User: What surface does this nanobody cover on its target, a SnoaL-like domain-containing protein?

Target: MGIKDLVKRWFDLWESGDFNSLPIAENFKHSSPFGTIVGKKTYLELVATNKDKFLGHKFELHEALYGENRAGVRYTTTQGDFSMEVSEWYYVQDNLILEIIAYYHIGEIREERKLSFPNKTPK

Starting nanobody: QVQLVESGGGMVQPGGSLRLSCAASGFTFSDYAMSWVRRAPGKGPEWVSTIGNDGGNTYYADSVKGRFTISRDNAKNTLYLQMNSLKPEDTALYYCARQLALSPSLGGYDHWGQGTQVTVSS

A model of the two together, with the target as the first chain:
Amino acid sequence: MGIKDLVKRWFDLWESGDFNSLPIAENFKHSSPFGTIVGKKTYLELVATNKDKFLGHKFELHEALYGENRAGVRYTTTQGDFSMEVSEWYYVQDNLILEIIAYYHIGEIREERKLSFPNKTPK
Amino acid sequence: QVQLVESGGGMVQPGGSLRLSCAASGFTFSDYAMSWVRRAPGKGPEWVSTIGNDGGNTYYADSVKGRFTISRDNAKNTLYLQMNSLKPEDTALYYCARQLALSPSLGGYDHWGQGTQVTVSS
């Protein structure tokens, strides 16, 4: 199974809710702004315990780039009135997803990190 | 069953400090990011701060940056919010919430406590 098919299967299984079929390695690692979860068993237990909160999401894939053992996907996830844009990066080994790194915005940009632009004087 | 119990609220004058605590039980605390959310009188819920599951990443609303500090003690299953330089607009019921964020499906907050009241007035 190629990396494109693995990534497609990942989203299809999340939409269908067949979480036990997720094509992830035993040492799977998932990193996000909320931290890192290590291990397939731990990840699937969290998903299973909370599955009702995850069901009903739809995914609109905007762009996907595929390398030999890596992929990057930009997409929007929606569930009811909730919507969020995500950049998600995959590392694949032995036809299983070994690692996912997710980037999405949480809250406001910290004041000390906001860019200063040249003064936009009215005129 | 999942329980989150907030404490440490009270009445304080402007410029004062309070430290909120949230005791967690019924789940593996260190597997979850945690948030503080507040509800002011007559307003909807407002996100205040979030901390990652291992304590490494912290995030704050602009309205509280530099004044509030989120922290957690995973050995004690406890979440904290240190609130300094309190203002009348910080008056609210403060909830701790368990954050559910396993991409690609984000679950939002799946549990929260009953809240602890913070009142800042002269």
């Amino acid at each position: 199974m190629g990396i494109k098919d693995l990534v497609k299967r990942w989203f299809d299984l999340w939409e269908s809710g067949d979480f036990n079929s997720l094509p992830i390695a035993e040492n799977f690692k998932h990193s996000s702004p909320f931290g890192t979860i290590v291990g397939k068993k731990t990840y699937l237990e969290l998903v299973a315990t909370n599955k009702d909160k995850f069901l009903g999401h739809k995914f609109e894939l905007h762009e996907a780039l595929y390398g030999e053992n890596r992929a990057g996907v930009r997409y929007t996830t929606t569930q009811g009135d909730f919507s969020m844009e995500v950049s998600e990066w995959y590392y694949v080994q032995d036809n299983l997803i070994l690692e996912i790194i997710a980037y999405y915005h949480i809250g406001e940009i910290r004041e000390e990190r906001k860019l200063s632009f040249p003064n936009k004087t009215p005129k | 069953q999942v329980q989150l119990v907030e404490s440490g609220g009270g009445m304080v004058q402007p410029g004062g400090s309070l430290r909120l605590s949230c005791a967690a039980s019924g789940f593996t605390f260190s597997d979850y990011a945690m948030s503080w959310v507040r509800r002011a009188p007559g307003k909807g819920p407002e996100w205040v701060s979030t901390i990652g599951n291992d304590g490494g990443n912290t995030y704050y609303a602009d309205s509280v940056k530099g004044r509030f500090t989120i922290s957690r003690d995973n050995a004690k299953n406890t979440l904290y919010l240190q609130m300094n330089s309190l203002k009348p607009e910080d008056t609210a019921l403060y909830y701790c919430a368990r954050q559910l964020a396993l991409s690609p499906s984000l679950g939002g907050y799946d549990h929260w406590g009953q809240g602890t009241q913070v009142t800042v007035s002269s």

Reply: The modelled site spans helices, strands and loops, mixing aromatic and aliphatic side chains with polar and charged ones. Structures and effects alike are computed, not measured, with each effect drawn from comparing predicted interfaces. Numbering runs sequentially along each chain, without an antibody scheme.

User: Is it true that S105D would leave binding unaffected?

Reply: Yes, predicted binding is essentially unaffected. The edit gives CDR3 a negative charge in place of a small hydroxyl. Neither version docks reliably, so no contacts can be assigned, and the start remains the current lead.

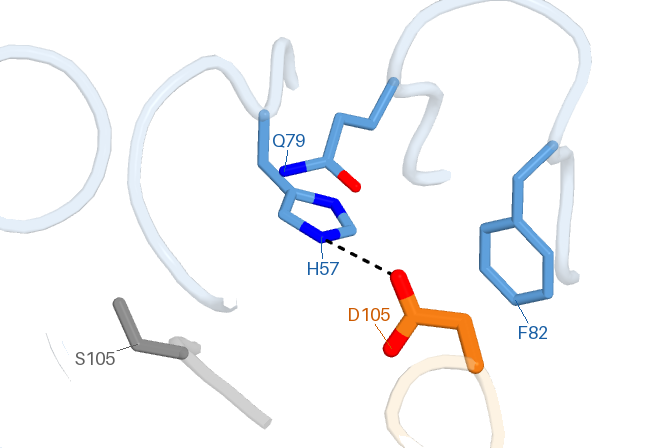
S105D near target H57, Q79 and F82, with the old binder overlaid on the new pose (old side chain gray, new orange, target residues blue). Here and below, any dashes link polar atoms that lie close in one sampled model; a bond that most other predictions lack is treated as absent in the text.

User: Can Y59W out-bind the current lead?

Reply: No, it is predicted to fall short. This CDR2 edit enlarges the ring and removes tyrosine's hydroxyl. Either might matter, but the placement is too uncertain to tell.

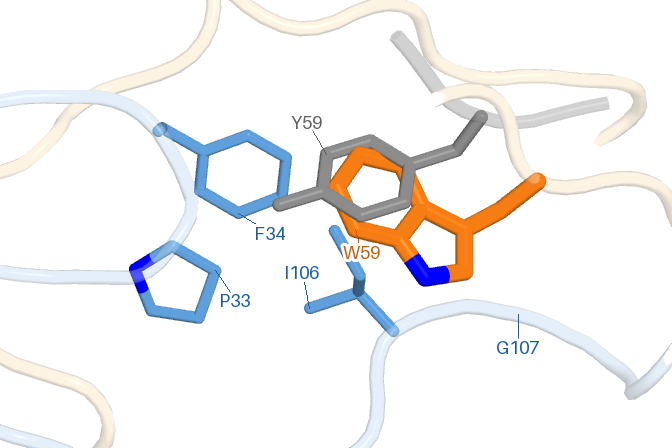
Y59W beside target P33, F34, I106 and G107.

User: How does P104A look for binding?

Reply: Unremarkable, with modelled binding unchanged. Alanine should loosen the CDR3 backbone, but with neither version settling on the target, the tie says little about proline's role.

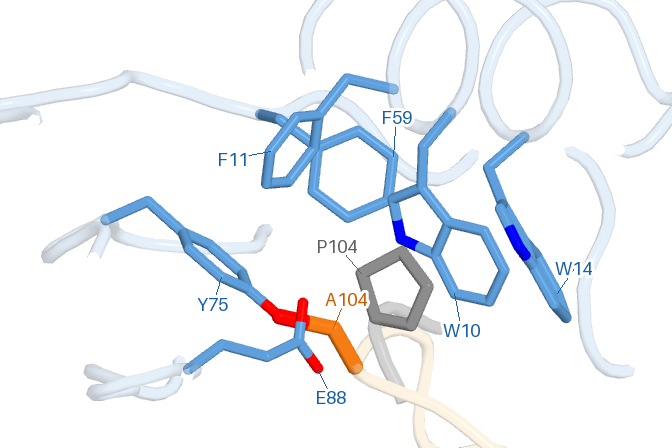
P104A among target W10, F11, W14, F59, Y75 and E88.

User: Would Y59M be a stronger or a weaker candidate?

Reply: Weaker, the prediction suggests. Methionine offers a flexible, nonpolar chain in place of the CDR2 aromatic ring. There are no dependable contacts to explain the drop.

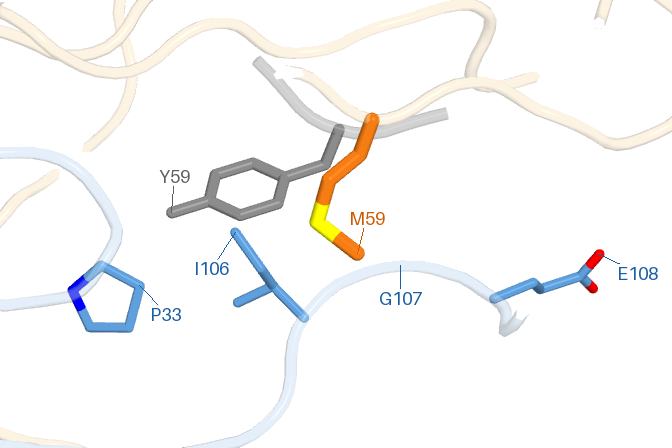
Y59M with target P33, I106, G107 and E108.

User: Can I order N57W without worrying about losing binding?

Reply: No, binding is expected to drop. A small CDR2 amide becomes a bulky indole. Crowding or lost hydrogen bonding is conceivable, though neither version has a trustworthy pose.

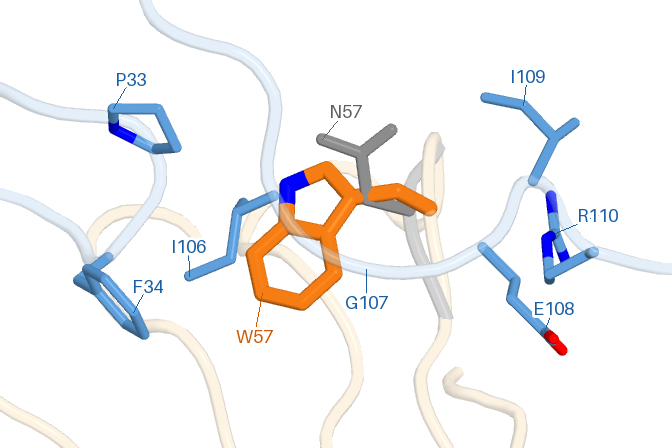
N57W near target P33, F34 and I106 through R110, with the old binder overlaid on the new pose.

User: Would Y59I leave binding as it is?

Reply: No, predicted binding falls, with docking still unresolved. Since branched isoleucine, methionine and tryptophan all trail tyrosine, hydrophobicity alone seems insufficient here.

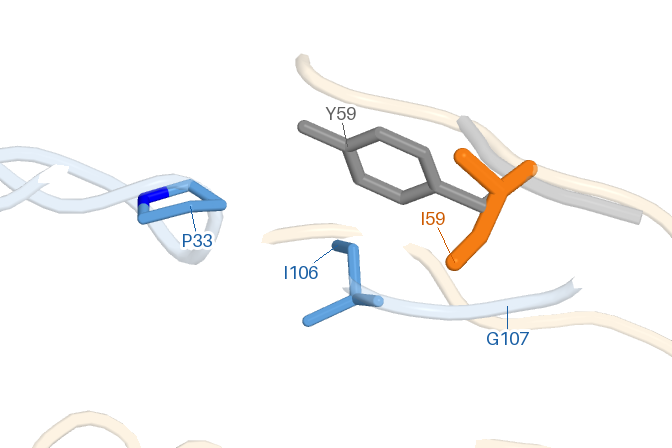
Y59I alongside target P33, I106 and G107.

User: Can D31L out-bind the current lead?

Reply: Yes, by a large predicted margin. The complex now has a credible pose, with this CDR1 leucine resting against target helix residues T42 and L46. That patch plausibly suits a nonpolar chain better than a carboxylate, which is costly to take out of water. The D31L variant becomes the current lead.

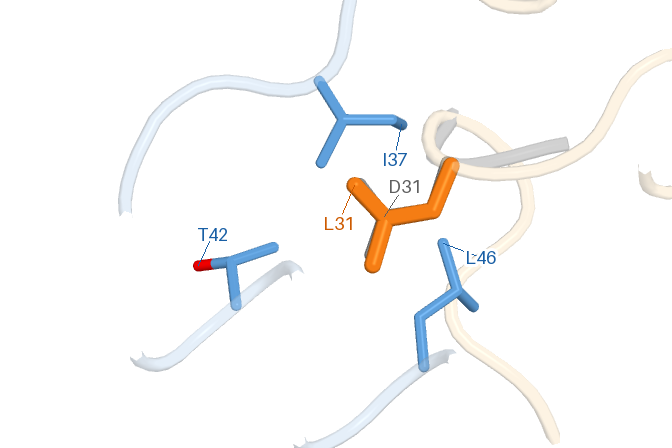
D31L next to target I37, T42 and L46.

User: How does S105T look on that background?

Reply: Much the same in predicted binding, so serine stays. It touches target W14, F54 and H57 and hydrogen-bonds to the F54 backbone. Threonine keeps the F54 and H57 packing but loses W14 and the bond. Elsewhere, binder S103 gains target H30, while binder L31 leaves target L46. These changes may be minor or may offset each other.

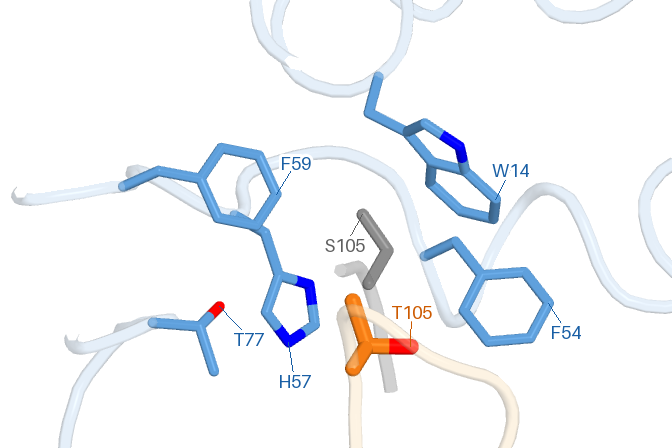
S105T amid target W14, F54, H57, F59 and T77.

User: Would L31S make a stronger or a weaker candidate?

Reply: Much weaker, as modelled. Serine still meets target L46 but loses T42, and a new hydrogen bond from binder D62 to the target E111 backbone does not compensate. With both serine and aspartate well behind, leucine's advantage probably comes from its nonpolar bulk, beyond simply removing a charge.

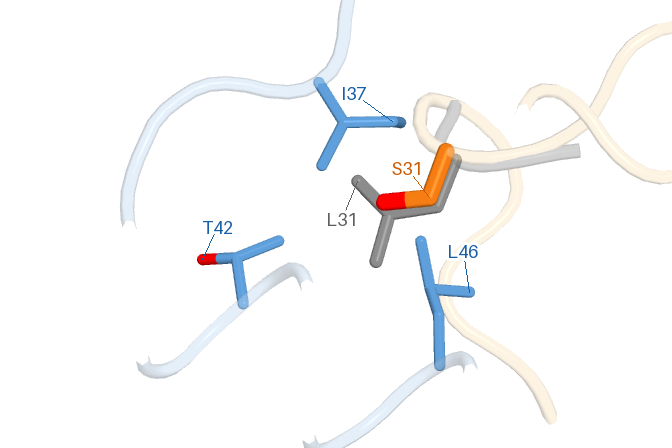
L31S with target I37, T42 and L46.

User: Can I order L106F without risking binding?

Reply: Yes, predicted binding improves greatly. This CDR3 position keeps its backbone hydrogen bond to target H57 and its packing against F82, M84 and Y104, while the ring also reaches target strand residues T77 and V86. Phenylalanine seems to fill a largely hydrophobic pocket more completely. Binder L31 also trades target L46 for I37, and the binder S103 backbone gains a hydrogen bond to target H30. The current lead is now D31L/L106F.

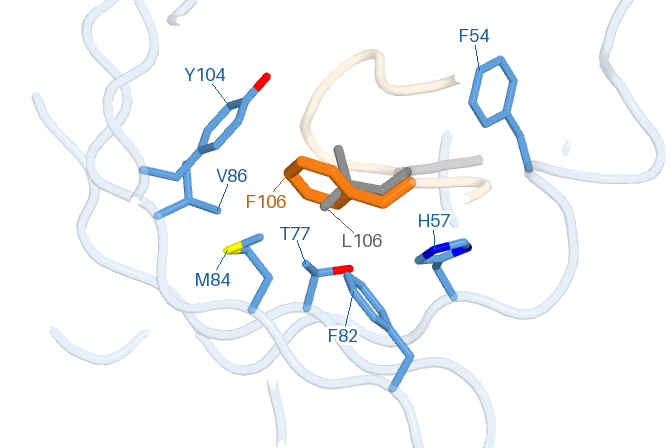
L106F among target H57, T77, F82, M84, V86 and Y104.

User: Is it true that Y32W would make no difference?

Reply: No, computed binding drops. The CDR1 tyrosine lies against target L46 and hydrogen-bonds to N50, whereas tryptophan only rests against N50. Binder L100 also loses target K53, and binder R98 approaches that like charge. These costs apparently outweigh a new salt bridge from binder D110 to target K53 and binder L31 regaining target L46.

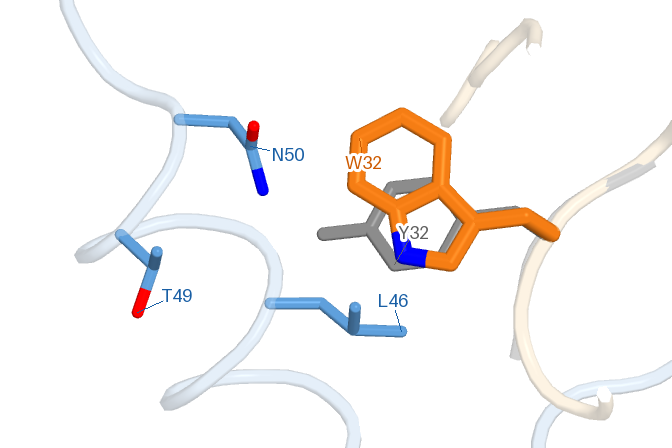
Y32W beside target L46, T49 and N50.

User: Can L100D out-bind the current lead?

Reply: No, it falls far short in the prediction. This CDR3 leucine spans target N50, K53 and F54. Aspartate retains only K53, forming a salt bridge, and the pose shifts: binder A101 moves from target F34 to L46, binder L102 moves from target F54 to I37, and binder W47 loses target G107. A charge pair seems a poor substitute for the nonpolar packing that seats the loop.

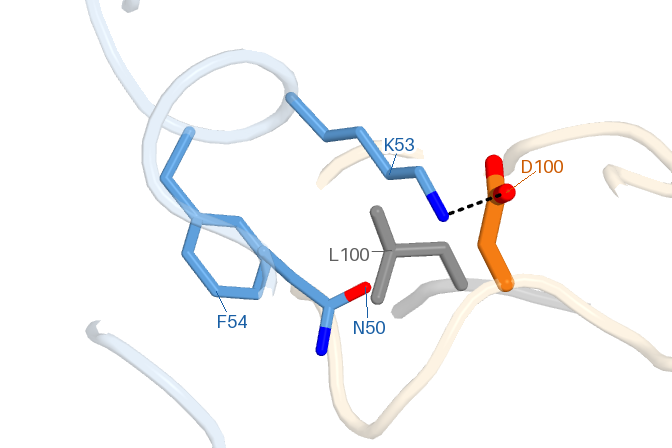
L100D near target N50, K53 and F54.

User: How does S105Y look for binding?

Reply: Poor; modelled binding deteriorates sharply. Tyrosine keeps target F54 and H57 and adds K53, but loses W14 and the hydrogen bond to F54. Threonine gives up those same interactions harmlessly in its round, so bulk is the likelier problem. Consistent with that, binder P104 loses target F11 and binder L100 loses target K53.

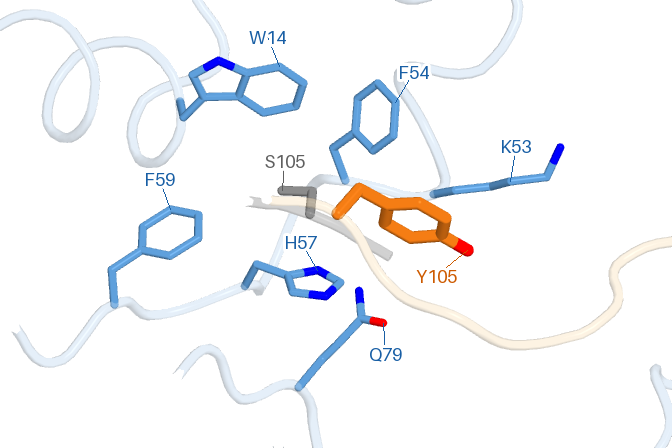
S105Y amid target W14, K53, F54, H57, F59 and Q79.

User: Would A33F be a stronger or a weaker candidate?

Reply: Far weaker, by prediction. Either CDR1 side chain touches target F34, but with the larger one, binder L31, N53 and L102 lose target I37, G35 and Y43, respectively. The ring probably crowds a snug spot, and a new salt bridge between binder D62 and target R110 does not make up for it.

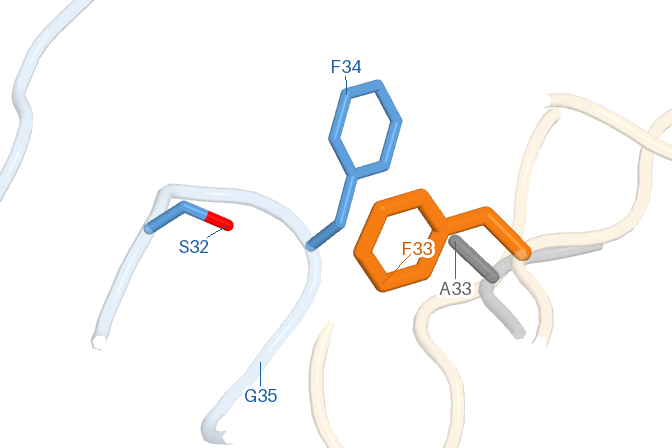
A33F alongside target S32, F34 and G35.

User: Can I order L100I without losing binding?

Reply: Yes, binding is expected to hold steady. Isoleucine covers the same target residues, N50, K53 and F54, suggesting that either aliphatic shape fits. Target K53 gains a salt bridge with binder D110 but also sits near the positive binder R98, and binder S105 loses its hydrogen bond. The current lead keeps leucine.

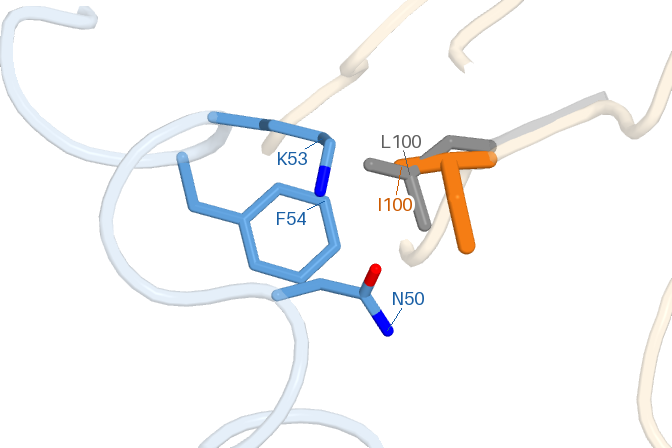
L100I with target N50, K53 and F54.

User: Is it true that F106I would leave binding unaffected?

Reply: No, predicted binding drops steeply. Isoleucine preserves the backbone bond to target H57 and the packing against F82, M84 and Y104, but misses T77 and V86, just as leucine does. That supports the inference that this pocket rewards the ring's reach and shape.

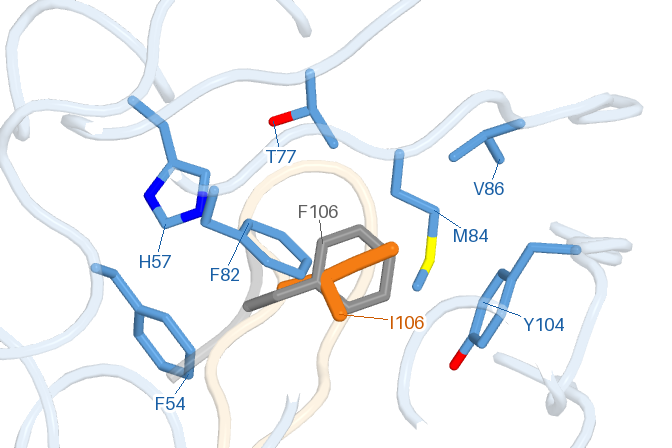
F106I among target H57, T77, F82, M84, V86 and Y104.

User: Which design comes out best overall?

Reply: D31L/L106F, which has a confidently modelled interface and is predicted to bind far better than the start.

Its sequence: QVQLVESGGGMVQPGGSLRLSCAASGFTFSLYAMSWVRRAPGKGPEWVSTIGNDGGNTYYADSVKGRFTISRDNAKNTLYLQMNSLKPEDTALYYCARQLALSPSFGGYDHWGQGTQVTVSS

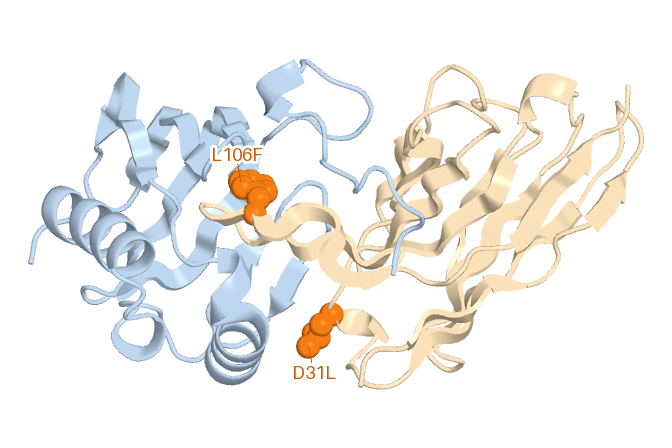
The whole final complex, with the target pale blue, the binder pale orange and the D31L/L106F side chains as orange spheres.

User: So what does this target want from a binder?

Reply: The predictions favor well-fitted nonpolar side chains at three binder positions: leucine at 31 against target I37 and T42, leucine or isoleucine at 100 across target N50, K53 and F54, and phenylalanine at 106 reaching target T77 and V86.

They also favor keeping binder Y32, which hydrogen-bonds to target N50, and binder N57 and Y59, which both hydrogen-bond to the target P33 backbone in the final model. Binder P104 nestles among target aromatics there, though its only substitution ties on an uncertain background, leaving its importance open.

Small side chains are preferred at binder 33 and 105: alanine at the first, serine or threonine at the second. The predictions argue against bulky rings at those two positions, tryptophan at 32, 57 or 59, aliphatic replacements at 59 or 106, serine or aspartate at 31, and aspartate at 100, even when it gains a salt bridge.